The binder covers a mixed patch on a Nudix hydrolase from Muldoonvirus: hydrophobic side chains on strands, the edge of a helix, loops offering backbone hydrogen bonds, and two phenylalanines at the chain's end. The binder is a nanobody, with binding loops CDR1, CDR2 and CDR3. Every structure here is computed, and every verdict on binding is a prediction from a modeled interface, not a measurement.

Target sequence: MEVSAGVLIFRNGSSPAILMGHATGTNRWDIPKGHIEEGEAPIEAACRELKEETGINIIPSYLMDIGRHEYIKGKKDLHLFVYTGFQDFVPAKCVCTSYFERDGEQIPEMDAFAWVHLKNLKKYAGKSLVALINELSIKHKFF

Starting nanobody: QVQLQESGGGLVQAGGSLRLSCAASGNFFALLYMGWYRQAPGKEREFVAAININGGGAYADSVKGRFTISRDNAKNTVYLQMNSLKPEDTAVYYCASGREHYWGQGTQVTVSS

Numbering runs sequentially along each chain, without an antibody scheme. Each step changes the parent sequence, meaning the best nanobody so far.

## Step 1: CDR1 and CDR3

Q: Following Phe28Leu, Phe29Val and Glu100Lys, how does the binder compare with the parent sequence?

A: It is predicted to bind worse. In the parent, Phe28 rests on target Met64 and Phe142, Phe29 on target Phe10, Pro16 and Phe143, and Glu100 on target Gly13. The variant has no reliable pose, so its contacts are unknown and no single change can be blamed.

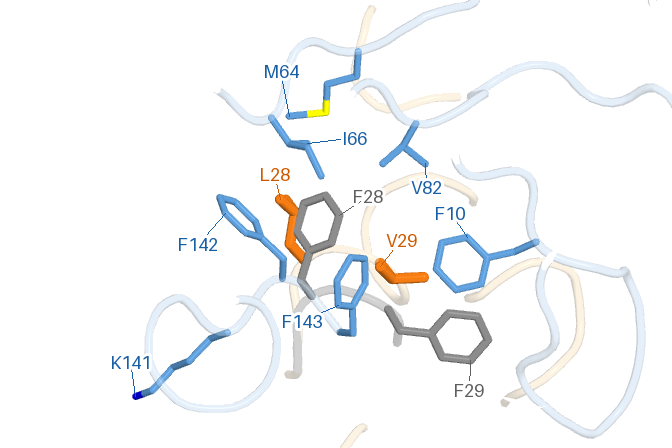
Phe28Leu and Phe29Val near target Phe10, Met64, Phe142 and Phe143, with old side chains gray, new ones orange and target residues blue. Only one of the repeated predictions is pictured each time, with dashes for its possible hydrogen bonds; the text counts only contacts that most of the models share.

## Step 2: CDR2

Q: How does Asn54Ile change binding?

A: It sharply erodes predicted binding. Asn54 only grazes target Met64 and Thr84, and the variant cannot be placed with confidence. Isoleucine may be too greasy or branched here, but such light contacts do not explain the size of the loss.

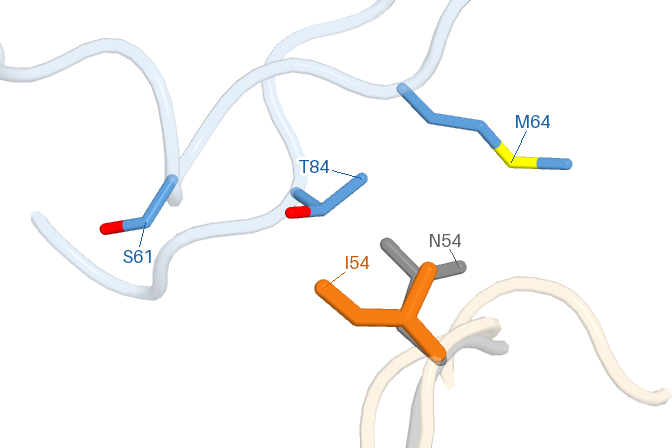
Asn54Ile laid onto the parent's pose, beside target Ser61, Met64 and Thr84.

## Step 3: CDR1 and CDR3

Q: Are Leu32Ile and Arg99Asp worth making?

A: Probably not; binding is predicted to fall steeply. Leu32 leans on target Val82, while Arg99 lies against target Phe10 and Asn12 and hydrogen-bonds to Asn12, Gly13 and Gly85. A short, negative aspartate would struggle to span that network, though the pose is uncertain and Ile32 may contribute.

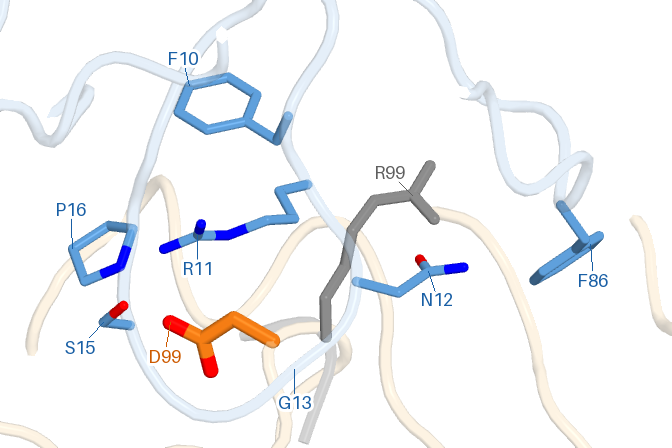
Arg99Asp laid onto the parent's pose, near target Phe10, Asn12, Gly13 and Phe86.

## Step 4: CDR1 and CDR3

Q: Could you say whether Tyr33Gln with His101Asp is favorable?

A: No, the prediction is unfavorable. Tyr33 meets target Phe86, and His101 sits against target Ser15 and Pro16, with a backbone hydrogen bond to Gly13. Both rings go at once, and without a trustworthy pose their effects cannot be separated.

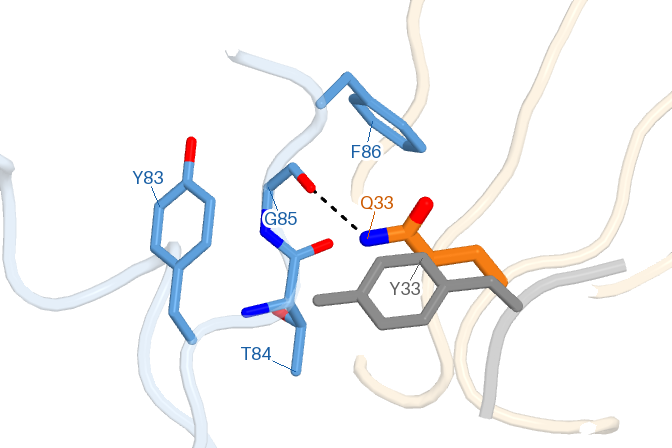
Tyr33Gln beside target Tyr83, Thr84, Gly85 and Phe86.

## Step 5: CDR1 and CDR2

Q: After Asn27Trp and Gly56Phe, how does the binder compare with its parent?

A: It is expected to bind far worse. Asn27 touches target Phe143, and Gly56 just brushes target Phe86. Aromatic rings might seem natural partners for those phenylalanines, but they need room and the right angle. No convincing pose emerges.

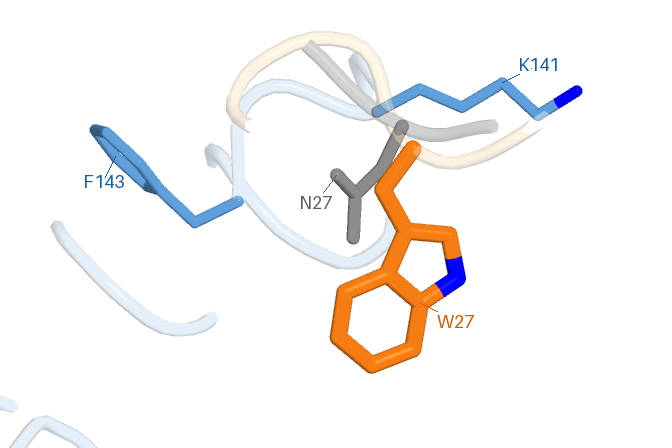
Asn27Trp laid onto the parent's pose, near target Lys141 and Phe143.

## Step 6: CDR1 and CDR3

Q: What do Phe29Ile and Glu100Arg do to binding?

A: They weaken it in the model. Phe29 nestles among target Phe10, Pro16 and Phe143, and Glu100 borders target Gly13. One change trims a hydrophobic side chain and the other reverses a charge; the unresolved pose leaves the cause open.

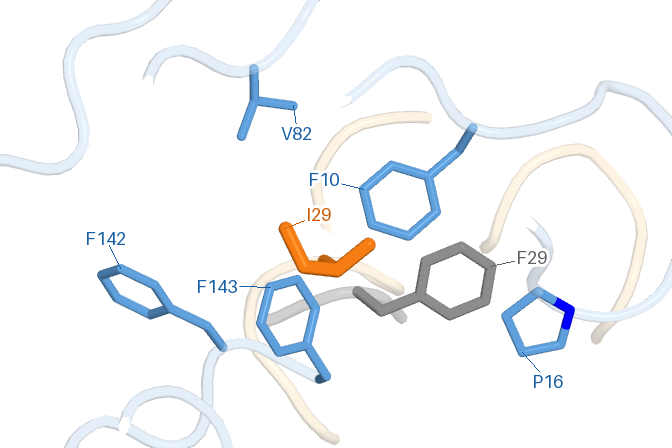
Phe29Ile among target Phe10, Pro16, Val82, Phe142 and Phe143.

## Step 7: CDR1 and CDR3

Q: Is it worth combining Tyr33Gln, Arg99Asn and Glu100Gln?

A: Probably not; a large drop in binding is predicted, with no dependable pose. The changes remove Tyr33's ring from target Phe86, neutralize position 100 beside target Gly13, and shorten the well-connected Arg99. Both replacements of Arg99 accompany large losses, suggesting that its reach or charge matters, though neither is tested alone.

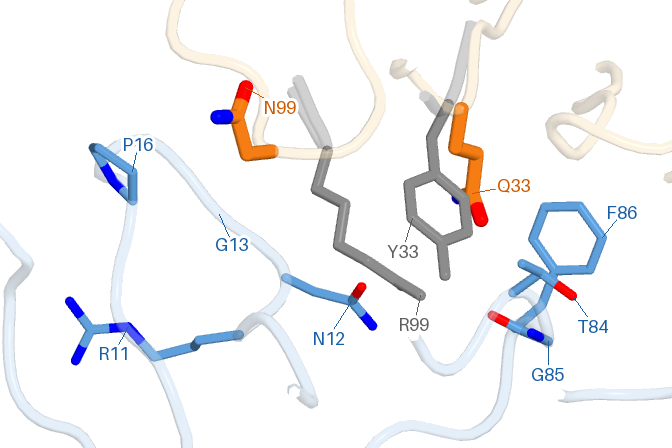
Arg99Asn and Tyr33Gln laid onto the parent's pose, near target Asn12, Gly13, Thr84 and Phe86.

## Step 8: CDR1 and CDR2

Q: Would Tyr33Leu with Ile51Leu favor binding?

A: No, the pair is predicted to be strongly unfavorable. Tyr33 contacts target Phe86, which Ile51 scarcely reaches. Leucine cannot hydrogen-bond through its side chain as tyrosine can, and it branches differently from isoleucine. Either could matter, since the variant's placement is unclear.

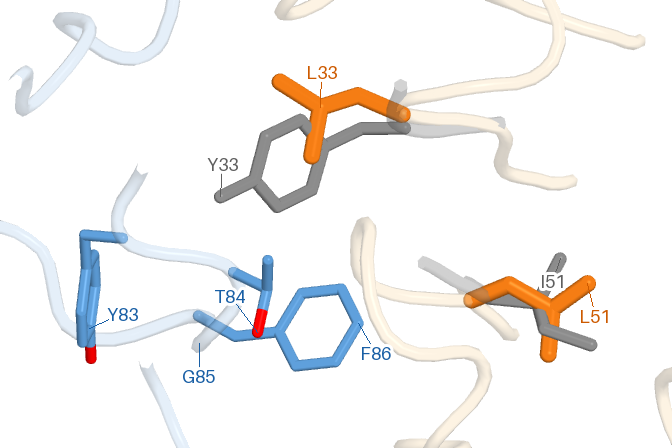
Tyr33Leu and Ile51Leu laid onto the parent's pose, near target Tyr83 through Phe86.

## Step 9: CDR2

Q: Following Asn52Ile, how does binding compare with the parent's?

A: It is predicted to be much worse. Asn52 fits against target Thr84 and Phe86 and hydrogen-bonds to the Thr84 backbone. Isoleucine has no amide to offer, so losing that bond is a plausible cause, although no firm pose confirms it.

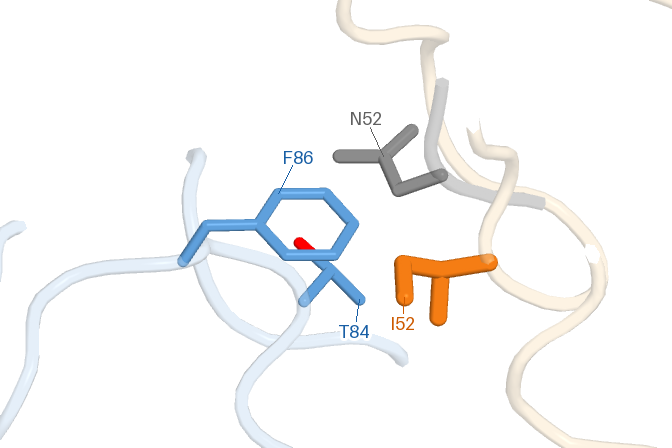
Asn52Ile beside target Thr84 and Phe86.

## Step 10: CDR1

Q: How does Asn27Trp alone affect binding?

A: It erodes predicted binding. The small amide against target Phe143 becomes a bulky double ring that may fit poorly, and the pose is doubtful. The loss is milder than in step 5, suggesting that Gly56Phe adds its own cost there.

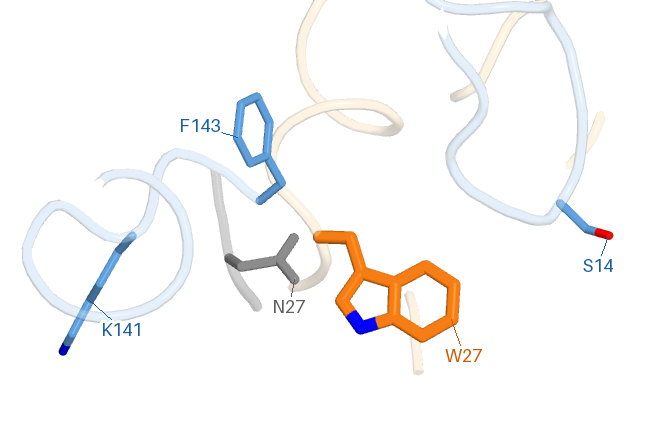
Asn27Trp near target Ser14, Lys141 and Phe143.

## Step 11: CDR3

Q: Is Glu100Lys worthwhile by itself?

A: Probably, yes; a gain in binding is predicted. Glu100 lies against target Gly13, whereas Lys100 rests on target Asn12. No salt bridge appears at this position, so the benefit may come from lysine's longer reach or from shedding negative charge. This variant becomes the parent sequence.

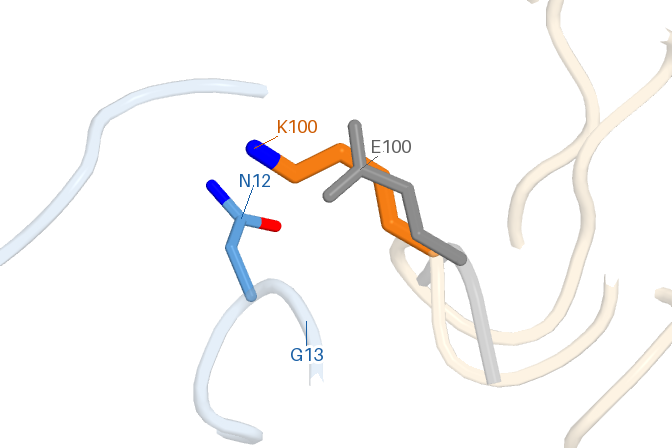
Glu100Lys beside target Asn12 and Gly13.

## Step 12: CDR1

Q: Could you say whether Phe28Leu, Phe29Ile and Tyr33Gln together are favorable?

A: Yes, the prediction is favorable, and all three carry forward. Leu28 keeps contact with target Phe142 but gives up Met64 and a backbone bond to Lys141. Ile29 retains target Phe10, Phe143 and a backbone bond to Phe142, and now also presses against Phe142.

In this parent, Tyr33 hydrogen-bonds to the backbone of target Tyr83 and Thr84. Gln33 bonds to the Thr84 and Gly85 backbone instead and touches Phe86, so its flexible amide seems to suit that loop. Binder Asn52 gains a hydrogen bond to target Thr84, and binder Arg99 trades target Phe10 and Asn12 for Phe86.

The credit belongs to the group. Each change also appears in an earlier losing combination, so a failed set does not condemn its members.

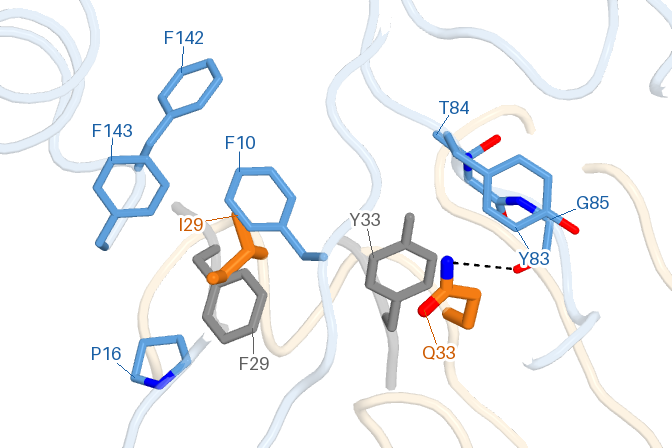
Tyr33Gln and Phe29Ile near target Phe10, Thr84, Gly85, Phe142 and Phe143.

## Step 13: CDR2

Q: After Ile51Ser, how does the binder compare with the parent sequence?

A: It is expected to bind far worse. Both side chains hardly touch target Phe86, so direct contact does not explain the loss. Binder Gln33 slips off target Gly85, and binder Arg99 off target Phe86 and Asp88, although CDR1 gains contacts elsewhere. Ile51 may support the nanobody's own shape, which would also fit step 8.

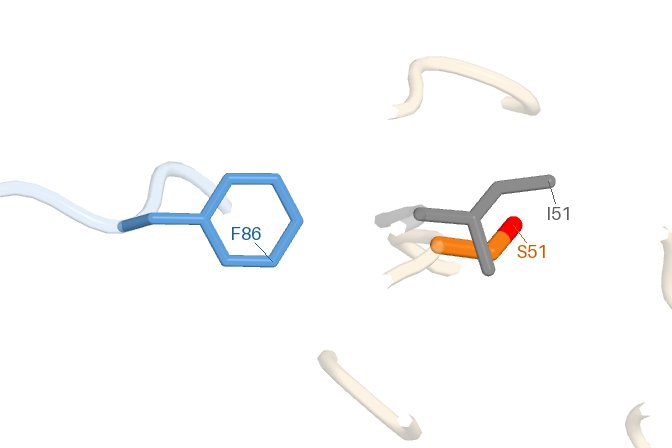
Ile51Ser near target Phe86.

## Step 14: CDR1

Q: What do Asn27Asp and Leu32Ala do to binding?

A: They greatly reduce predicted binding. Asp27 still meets target Phe143, but places a charge beside its ring. Ala32 loses leucine's faint contacts with target Val82 and Tyr83. Despite some new contacts elsewhere, binder Gln33 loses its bond to target Thr84 and its packing on Thr84 and Gly85, hinting that one or both changes shift the loop.

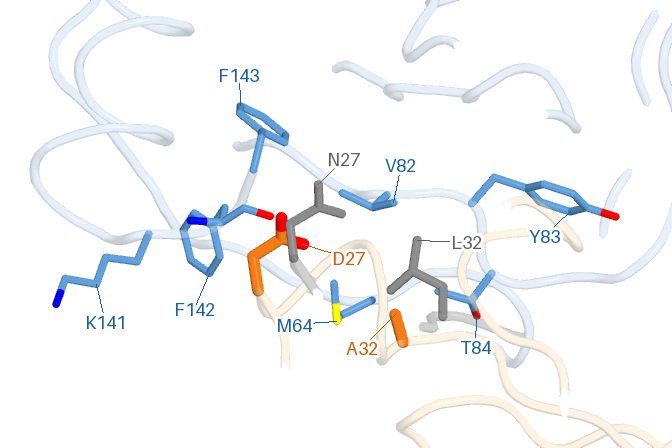
Asn27Asp and Leu32Ala near target Met64, Val82, Thr84 and Phe143.

## Step 15: CDR2

Q: Are Gly56Ile and Ala58Ile worth making?

A: Probably, yes; binding is predicted to rise, and both are kept. Gly56 only skims target Phe86, and Ala58 has no lasting contact in this parent. Ile56 reaches target Ser61 in the helix, while Ile58 settles against Phe86. The added packing plausibly outweighs binder Arg99's lost packing on target Asp88, though neither change is isolated.

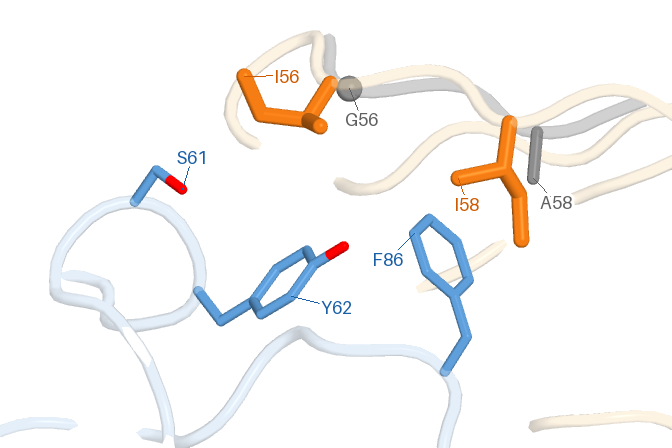
Gly56Ile and Ala58Ile near target Ser61, Tyr62 and Phe86.

## Step 16: CDR3

Q: Would Tyr102Glu be a favorable change?

A: No, it is predicted to be unfavorable. Tyr102 lies against target Asn12, while Glu102 holds no consistent contact, and binder His101 also leaves Asn12. The ring probably helps seat CDR3 on that loop in a way a flexible acid cannot.

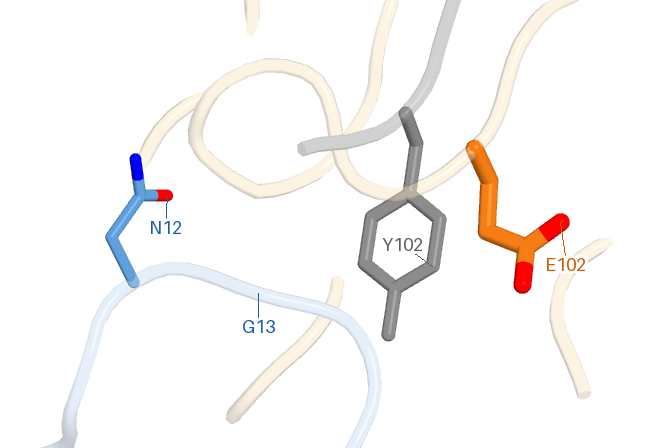
Tyr102Glu near target Asn12 and Gly13.

## What this target wants from a binder

The best design comes from step 15 and carries Phe28Leu, Phe29Ile, Tyr33Gln, Gly56Ile, Ala58Ile and Glu100Lys. It is predicted to bind far better than the starting nanobody, with a confidently modeled interface.

Final nanobody: QVQLQESGGGLVQAGGSLRLSCAASGNLIALLQMGWYRQAPGKEREFVAAININGIGIYADSVKGRFTISRDNAKNTVYLQMNSLKPEDTAVYYCASGRKHYWGQGTQVTVSS

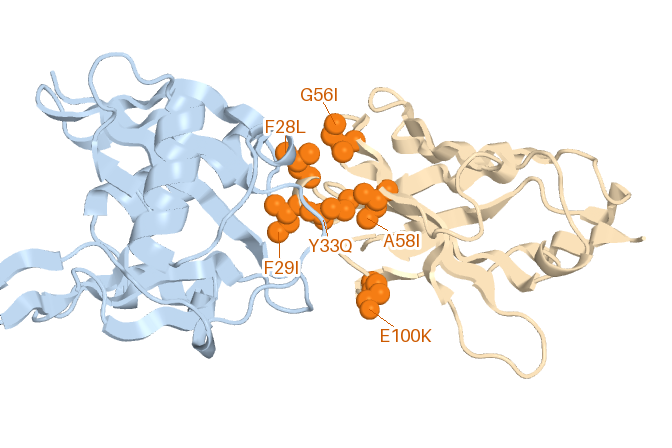
The final complex, with the target pale blue, the binder pale orange and the changed side chains as orange spheres.

The predictions favor hydrophobic packing in two areas. Binder Leu28 and Ile29 cover the target's Phe10, Phe142 and Phe143 cluster. In CDR2, Ala50 and Ile58 meet target Phe86, Ile53 meets target Met64 and Thr84, and Ile56 reaches target Ser61.

Between these contacts, the models favor amides. Binder Gln33 hydrogen-bonds to the backbone of target Thr84 and Gly85, Asn52 to Thr84, and Asn54 to the backbone of Ser61 and Leu63.

In CDR3, they favor a long, positive Arg99, which in the final model bonds to the backbone of target Phe10 and Gln87 and forms a salt bridge with Asp88. The rings of binder His101 and Tyr102 cover target Asn12. Lysine is preferred over glutamate at 100, although it has no steady contact in the final model.

The predictions argue against isoleucine at 52 or 54, serine at 51, tryptophan at 27 and glutamate at 102. More tentatively, since these come only in combinations, they discourage shortening Arg99 or Leu32, phenylalanine at 56, and aspartate at 27 or 101.